# Fitting a nanobody to an Enterobacteriaceae lysozyme

This site on an Enterobacteriaceae lysozyme mixes aromatic rings on helices with charged side chains and exposed backbone. A binder has to cover the nonpolar surfaces without crowding them, and give partners to the polar groups it takes out of water.

Target sequence: MPLRSTHFTPACVAFIQQWQGLSLEKYQDKNGVWVIGYGHEITADETFDTPITAMQAESLLLADLKRCEALIHEKRPQLKDRFQQEALIAWIFSVGITRFSTTEIWPGAISQPEMF

Starting nanobody (VHH): EVQLVESGGGLVQPGGSLRLSCAASGRTFNIPVMAWYRQAPGKGRELVAGIFSNGLTLYADSVKGRFTISRDNAKNTLYLQMNSLRPEDTAVYYCVAIQAVRVSGSTQRNEHYDYWGQGTLVTVSS

The predicted pose of the binder on its target:
């Protein structure tokens, strides 16, 4: 079942899903980050003691995409091209959202990395 | 497992052009992301351009319209065409590839491995 309500192109969503793969149970990646679903990095406020459904994984992905979009609007208010915004979102998922938010790895793609 | 070798750097006058190449070798399967980063003297490393296996591209604002990223998946080669070069483009340019590998025993989970070349120097000077 595709994401039912999405502001994002199906191609972007599908690429991220294929890139991340799906886990219905939490796991620790090679960097020690706890992850579930389609690459959702588990926050301290969240608990995933039992497997989630595929629909729950899609909901987590949509929320993460919206969070990335909000970050891009905050950090790159001059970036108006929707296609480039979606490319940057896909790139943020390639790097890892937490790593992207806390490092300078992307100074050229974002005019000035923010302290976070 | 994946080795990246950049070439094509050199000295060029402002307004000139260069074409960078990056040859990937080794276990070069399932590389959904390739990119060019650069590092100018005294500065941090920054993304210049990225390209996904599905053809989606991403450019830093400072190079959009002047630089073109492309990849030849059959040759496992990444390119950067740099036109209208400026002194501020002076940097060491690094090729990057990110490989997705299915985790053993997992039906759909991937892990990601980053590979970096040693860099090629581009100097833009009058």
């Amino acid at each position: 079942m595709p994401l039912r309500s999405t502001h994002f192109t199906p191609a972007c969503v599908a690429f991220i899903q294929q890139w991340q793969g799906l886990s219905l149970e939490k796991y620790q990646d090679k960097n020690g980050v706890w992850v579930i679903g389609y690459g959702h990095e588990i926050t301290a406020d969240e608990t995933f003691d039992t497997p989630i459904t595929a629909m729950q994984a899609e909901s987590l992905l949509l929320a993460d995409l919206k969070r990335c979009e909000a970050l891009i609007h905050e950090k790159r208010p001059q970036l108006k091209d929707r296609f480039q915004q979606e490319a940057l979102i896909a790139w943020i998922f390639s790097v890892g959202i937490t790593r992207f938010s806390t490092t300078e790895i992307w100074p050229g793609a974002i005019s000035q990395p923010e302290m976070f | 497992e994946v080795q990246l070798v950049e070439s094509g750097g050199g000295l060029v006058q402002p307004g000139g052009s260069l074409r960078l190449s990056c040859a990937a070798s080794g276990r070069t399967f399932n590389i959904p992301v390739m990119a060019w980063y650069r590092q100018a003297p005294g500065k941090g490393r920054e993304l210049v351009a990225g390209i996904f296996s599905n053809g989606l591209t991403l450019y830093a604002d400072s190079v959009k319209g002047r630089f073109t990223i492309s990849r030849d998946n059959a040759k496992n080669t990444l390119y950067l065409q740099m036109n209208s070069l400026r002194p501020e483009d002076t940097a060491v340019y690094y090729c990057v590839a990110i490989q997705a590998v299915r985790v053993s025993g997992s039906t759909q989970r991937n892990e990601h491995y980053d590979y970096w070349g040693q860099g090629t120097l581009v100097t833009v000077s009058s």

None of these binders has been made or assayed; every structure and binding effect is computed. Numbering is sequential along each chain, and residues belong to the binder unless labelled as the target's. Each round modifies the parent, the best design so far.

## Round 1: Q108N, R109D

In CDR3, Q108 touches target L22 and shares a backbone hydrogen bond with it, while R109 lies against target S23 and Y27. What do Q108N and R109D do?

Prediction: Computed binding goes down, and the parent stays. The nanobody shifts and D109 hydrogen-bonds to target Y27, but N108 keeps only its backbone bond. Lost packing may contribute.

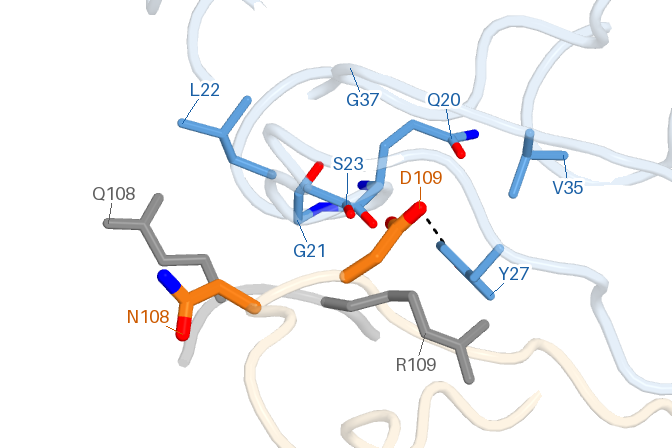
Q108N and R109D near target L22, S23 and Y27, with old side chains gray, new ones orange and target residues blue. Only one of the repeated predictions is pictured each time, with dashes for its possible hydrogen bonds; only those that persist from model to model count as bonds in the text.

## Round 2: L56I, L58I

In CDR2, L56 touches target A87, and L58 touches target A87, L88 and W91. Do the isomeric replacements L56I and L58I matter?

Prediction: There is a predicted gain, and both are carried forward. The nanobody repositions, bringing I56 against target F116 while I58 retains target A87 and W91. Branching nearer the backbone may fit this surface better, although hydrogen bonds from Y37 and T57 disappear.

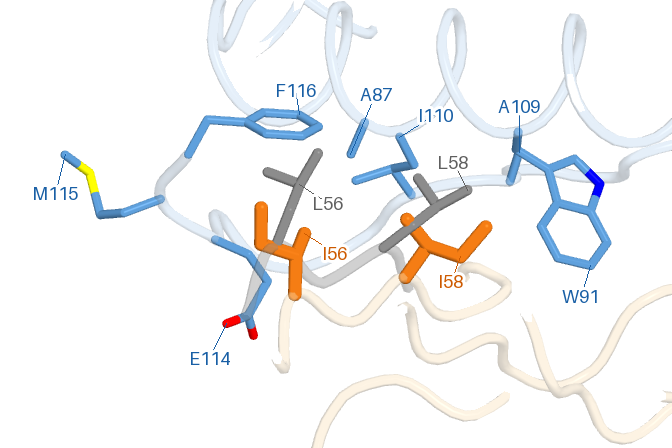
L56I and L58I near target A87, W91 and F116.

## Round 3: F52Y, Q108R, R109G

F52 in CDR2 sits among target F15, A90 and W91; Q108 meets target L22, and R109 target Y27. What follows from F52Y, Q108R and R109G?

Prediction: Computed binding is about unchanged, so the parent stays. Y52 keeps the ring contacts and hydrogen-bonds to the backbone of target A87 and W91. R108 moves to target Y27 and Q28, and G109's backbone bonds to target Y27. The new bonds may only repay the cost of displacing water.

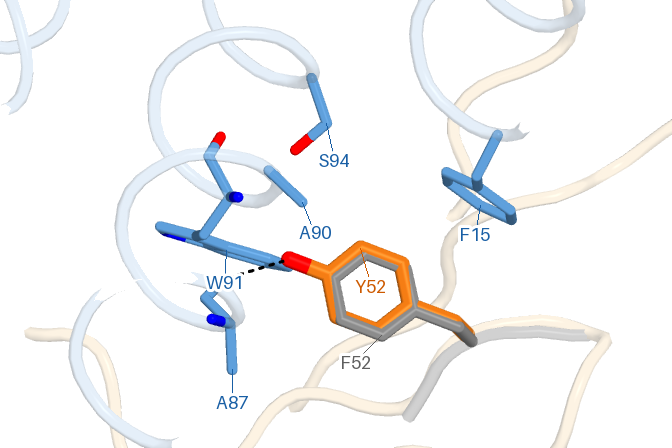
F52Y among target F15, A87, A90 and W91.

## Round 4: P32E, F52E

P32 in CDR1 rests on target W19, and F52 on target F15, A90 and W91. How does the site respond to P32E and F52E?

Prediction: The predicted loss is large, and both are dropped. The nanobody cannot be placed reliably. Burying carboxylates among aromatic rings is probably costly.

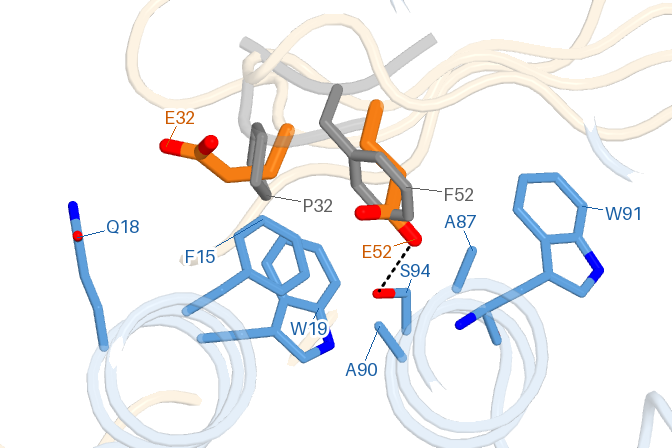
P32E and F52E with target F15, W19 and W91.

## Round 5: G50M, R109S

G50 in CDR2 grazes target W91, and R109 leans on target Y27. What happens with G50M and R109S?

Prediction: Predicted binding is much weaker, and the parent stays. No dependable arrangement emerges. Methionine may crowd target W91, though its effect cannot be separated from the serine's.

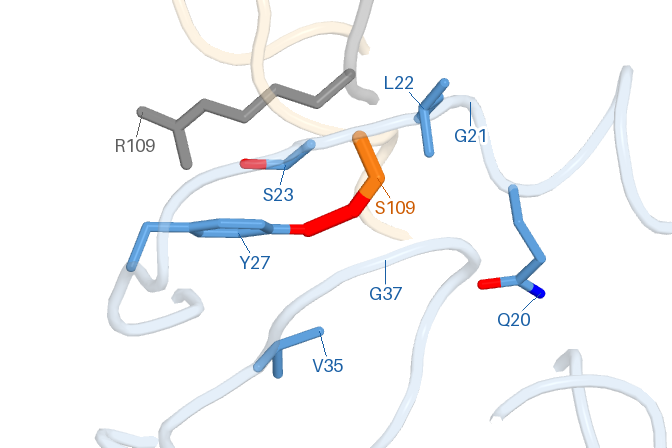
R109S with target S23 and Y27.

## Round 6: I58E, Y59Q

I58 contacts target A87 and W91, while Y59 skims the target loop from G108 to S111. How do I58E and Y59Q fare?

Prediction: Computed binding goes down sharply, and neither is kept. The binding geometry is uncertain, but a charge on a nonpolar patch is a plausible cause.

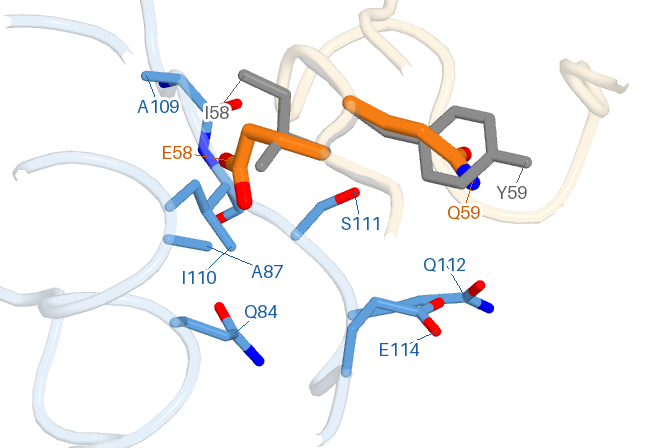
I58E and Y59Q overlaid on the parent's pose, near target A87, I110 and S111.

## Round 7: N54W, I58K, Y59H

N54 in CDR2 brushes target F15 and F116, I58 meets target A87 and W91, and Y59 borders target G108 to S111. What about N54W, I58K and Y59H?

Prediction: The modelled interaction gets far weaker, and the parent stays. There is no trustworthy placement to inspect. Lysine may be as hard to bury as glutamate, though the other replacements could also be responsible.

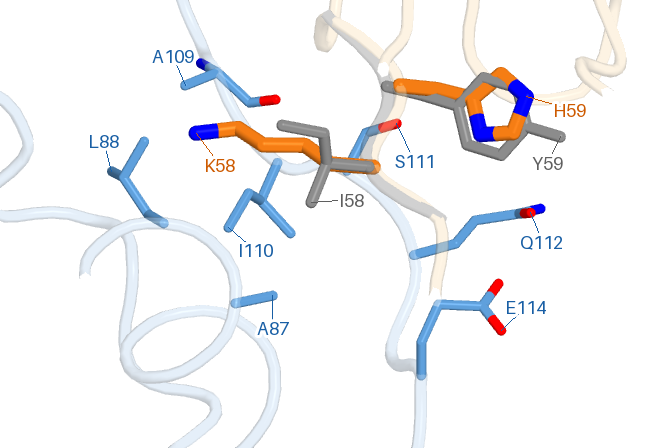
I58K and Y59H overlaid on the parent's pose, near target A87, L88 and I110.

## Round 8: F52Y, I56L, H112V

F52 touches target F15, A90 and W91, and I56 touches target F116. H112 in CDR3 lies against target W19 and Q20, hydrogen-bonding to target W19 and K30. What do F52Y, I56L and H112V change?

Prediction: A large predicted loss rules the set out, and its contacts are unresolved. Y52 and L56 have each appeared in designs that dock, so suspicion falls on H112V, which removes a side-chain bond to the target backbone.

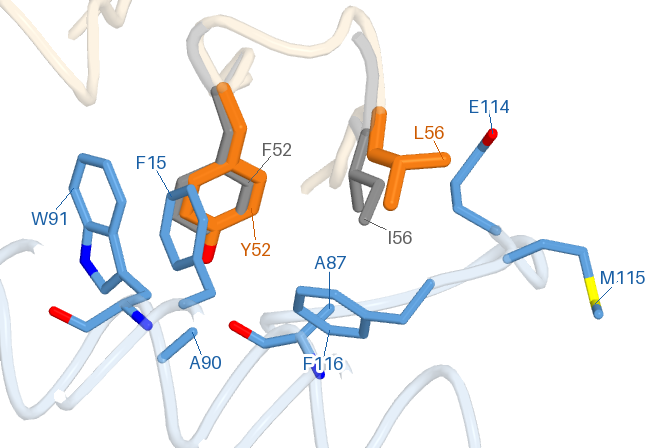
F52Y and I56L overlaid on the parent's pose, near target F15, W91 and F116.

## Round 9: I56D, Y113R

I56 rests against target F116, and Y113 in CDR3 against target K30. What is the effect of I56D and Y113R?

Prediction: Predicted binding is far weaker, and both are discarded. The nanobody moves, and neither new residue holds a lasting contact. Aspartate probably suits a phenyl ring poorly, and arginine may repel the target lysine.

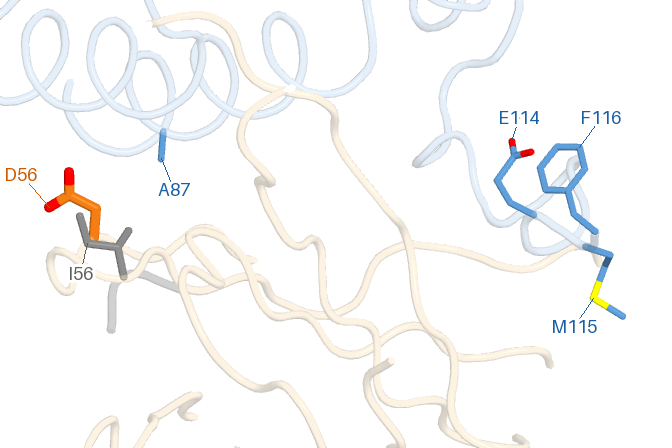
I56D with target A87, M115 and F116.

## Round 10: I56L, I58L, R109H

I56 meets target F116, I58 target A87 and W91, and R109 target Y27. What if I56L and I58L restore the leucines alongside R109H?

Prediction: The modelled interaction gets weaker, and the parent stays. L58 and H109 keep the same partners, but L56 trades target F116 for target A87. That smaller nonpolar partner may explain the loss, consistent with round 2.

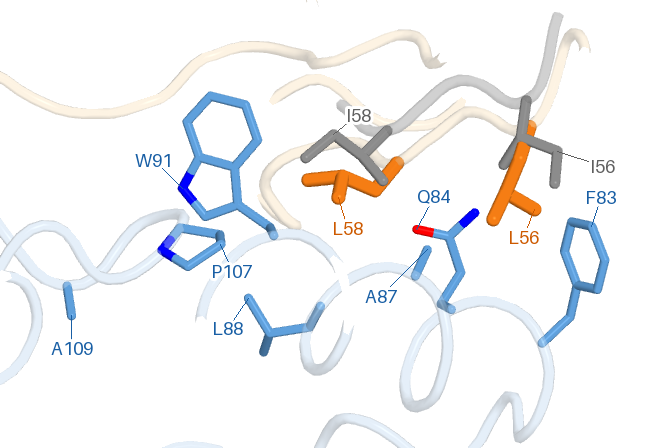
I56L and I58L near target F83, A87 and W91.

## Round 11: I56V, Q108I, D114E

I56 touches target F116, Q108 touches target L22, and D114 in CDR3 forms a salt bridge with target R99. How do I56V, Q108I and D114E compare?

Prediction: Predicted binding is essentially level, and none is adopted. All these contacts survive, and V56 also reaches target P113. Preserving the branching at 56 and the charge at 114 probably keeps the fit similar.

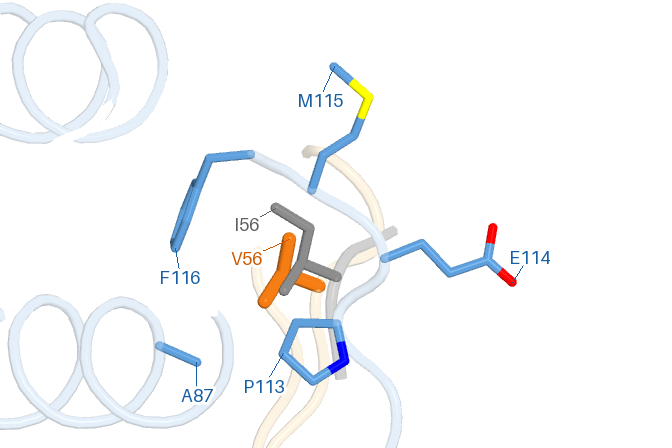
I56V near target P113 and F116.

## Round 12: P32W, A100V, R102P

P32 and CDR3's A100 both touch target W19, while R102 has no consistent target partner. What comes of P32W, A100V and R102P?

Prediction: Computed binding goes up, making this the parent. W32 spans target F15, W19 and S94, V100 stays on target W19, and P102 remains unengaged. Broader aromatic coverage is a likely reason, although no replacement is tested alone.

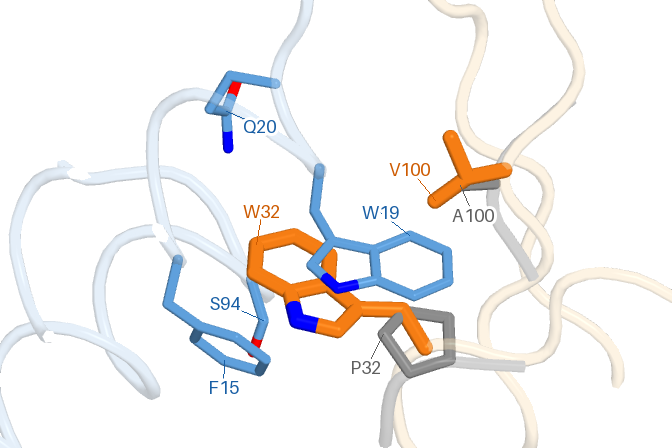
P32W and A100V near target F15, W19 and S94.

## Round 13: G50F, E111D

G50 lies just within reach of target W91, and E111 in CDR3 skirts target Y27 to K30. What do G50F and E111D bring?

Prediction: They bring a predicted loss and are dropped. F50 reaches target W91 and D111 only brushes target Y27, while L47 loses target P107 and Q108 its packing against target L22. As with methionine, bulk at 50 may disturb the surrounding fit.

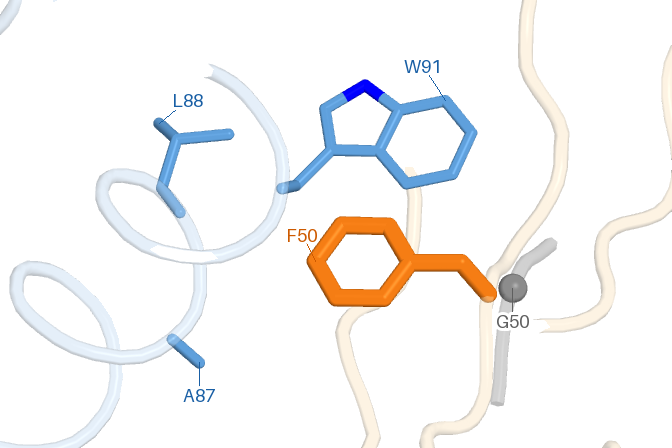
G50F near target A87, L88 and W91.

## Round 14: A35L, I58N

A35 in CDR1 touches target W91, and I58 now touches target W91 and P107. How do A35L and I58N affect the interface?

Prediction: The modelled interaction gets much weaker, and the parent stays. Both positions keep their partners, but V33 loses target W91, L47 loses target P107, and D114's salt bridge breaks. Leucine may wedge the surfaces apart, and asparagine may be costly to bury.

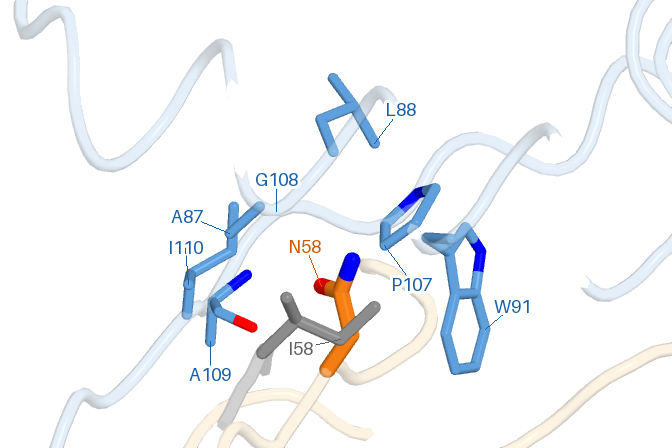
I58N near target W91 and P107.

## Round 15: F29S, R109H

F29 in CDR1 makes no persistent target contact. R109 touches target Y27 and shares a backbone hydrogen bond with target L22. What results from F29S and R109H?

Prediction: Predicted binding is stronger, and both join the parent. S29 stays unengaged, H109 and T107 touch target Y27, and W32 adds target Q20. However, both 108 and 109 lose their backbone bonds to target L22, so the contacts do not clearly explain the gain.

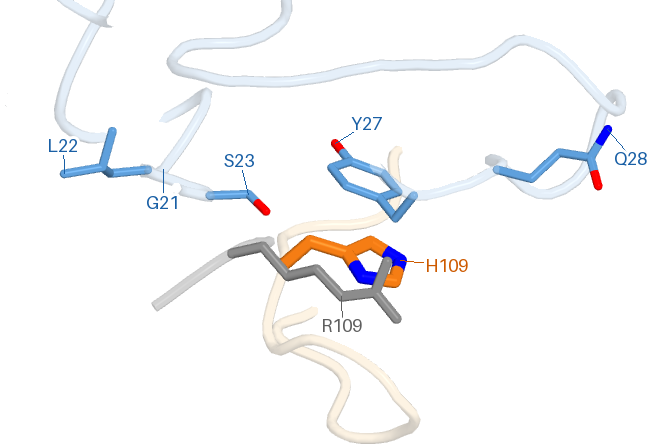
R109H near target L22, S23 and Y27.

## Round 16: W32Y, D114G

W32 contacts target F15, W19, Q20, F93 and S94, and D114 pairs with target R99. Where do W32Y and D114G lead?

Prediction: Computed binding goes down steeply, and neither is kept. Y32 hydrogen-bonds to the backbone of target A90 but gives up target Q20 and F93, while G114 cannot form the salt bridge. Either change could account for the loss.

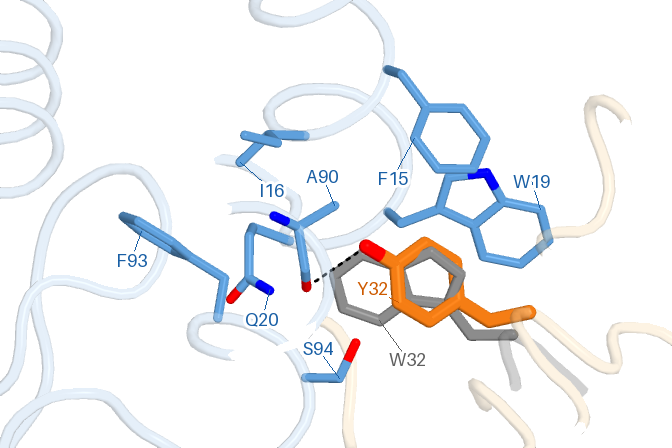
W32Y among target F15, W19, Q20, A90 and F93.

## Round 17: I56F, I58Y, H109F

I56 nestles against target F83, P113 and F116, I58 against target W91 and P107, and H109 against target Y27. How do I56F, I58Y and H109F perform?

Prediction: The result is a large predicted loss, and the parent stays. The nanobody reorients: F56 meets target C12 and F15, Y58 meets target Q84 and L88 and hydrogen-bonds to target R76, and F109 touches target S23 and Y27. W32 loses target Q20 and F93. The CDR2 rings are probably too bulky for the spaces isoleucine fills.

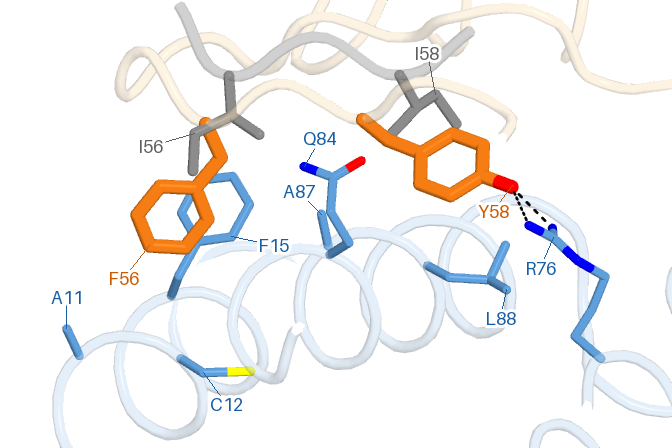
I56F and I58Y near target C12, F15, R76, Q84 and L88.

## The resulting design

The best design comes from round 15 and carries F29S, P32W, L56I, L58I, A100V, R102P and R109H. Its predicted binding is much stronger than the starting nanobody's, and its interface is modelled with confidence.

Final sequence: EVQLVESGGGLVQPGGSLRLSCAASGRTSNIWVMAWYRQAPGKGRELVAGIFSNGITIYADSVKGRFTISRDNAKNTLYLQMNSLRPEDTAVYYCVAIQVVPVSGSTQHNEHYDYWGQGTLVTVSS

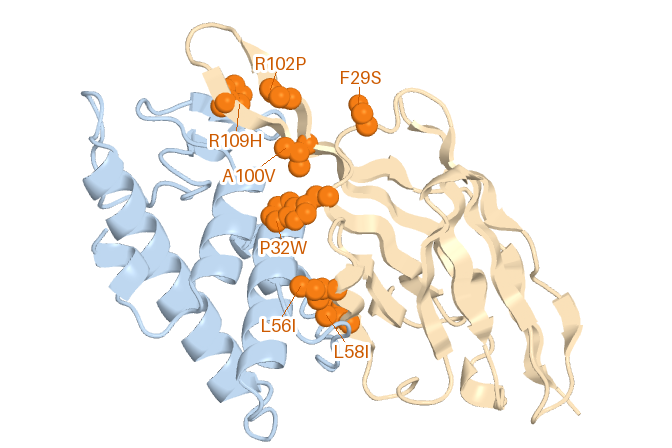
The final complex, with the target pale blue, the binder pale orange and side chains that differ from the start as orange spheres.

## What the predictions favor

Every round combines replacements, so preferences at single positions are inferences. The predictions favor a nonpolar core over the target's aromatic rings. Tryptophan at 32 and valine at 100 cover target W19, an aromatic ring at 52 bridges target F15 and W91, and V33, A35, Y37 and L47 surround target W91. Positions 56 and 58 suit compact, branched hydrophobic residues, with isoleucine favored and valine apparently tolerated at 56.

Around this core, the favored design keeps N110 bonded to the target backbone, H112 and Y113 beside target K30, and acids at 61 and 114 opposite target R76 and R99. Positions 108 and 109 appear more permissive.

The predictions argue against charge at 32, 52, 56 or 58, a small polar residue at 58, extra bulk at 35 or 50, and aromatic rings at both 56 and 58. They favor keeping the close nonpolar fit over adding hydrogen bonds at its expense.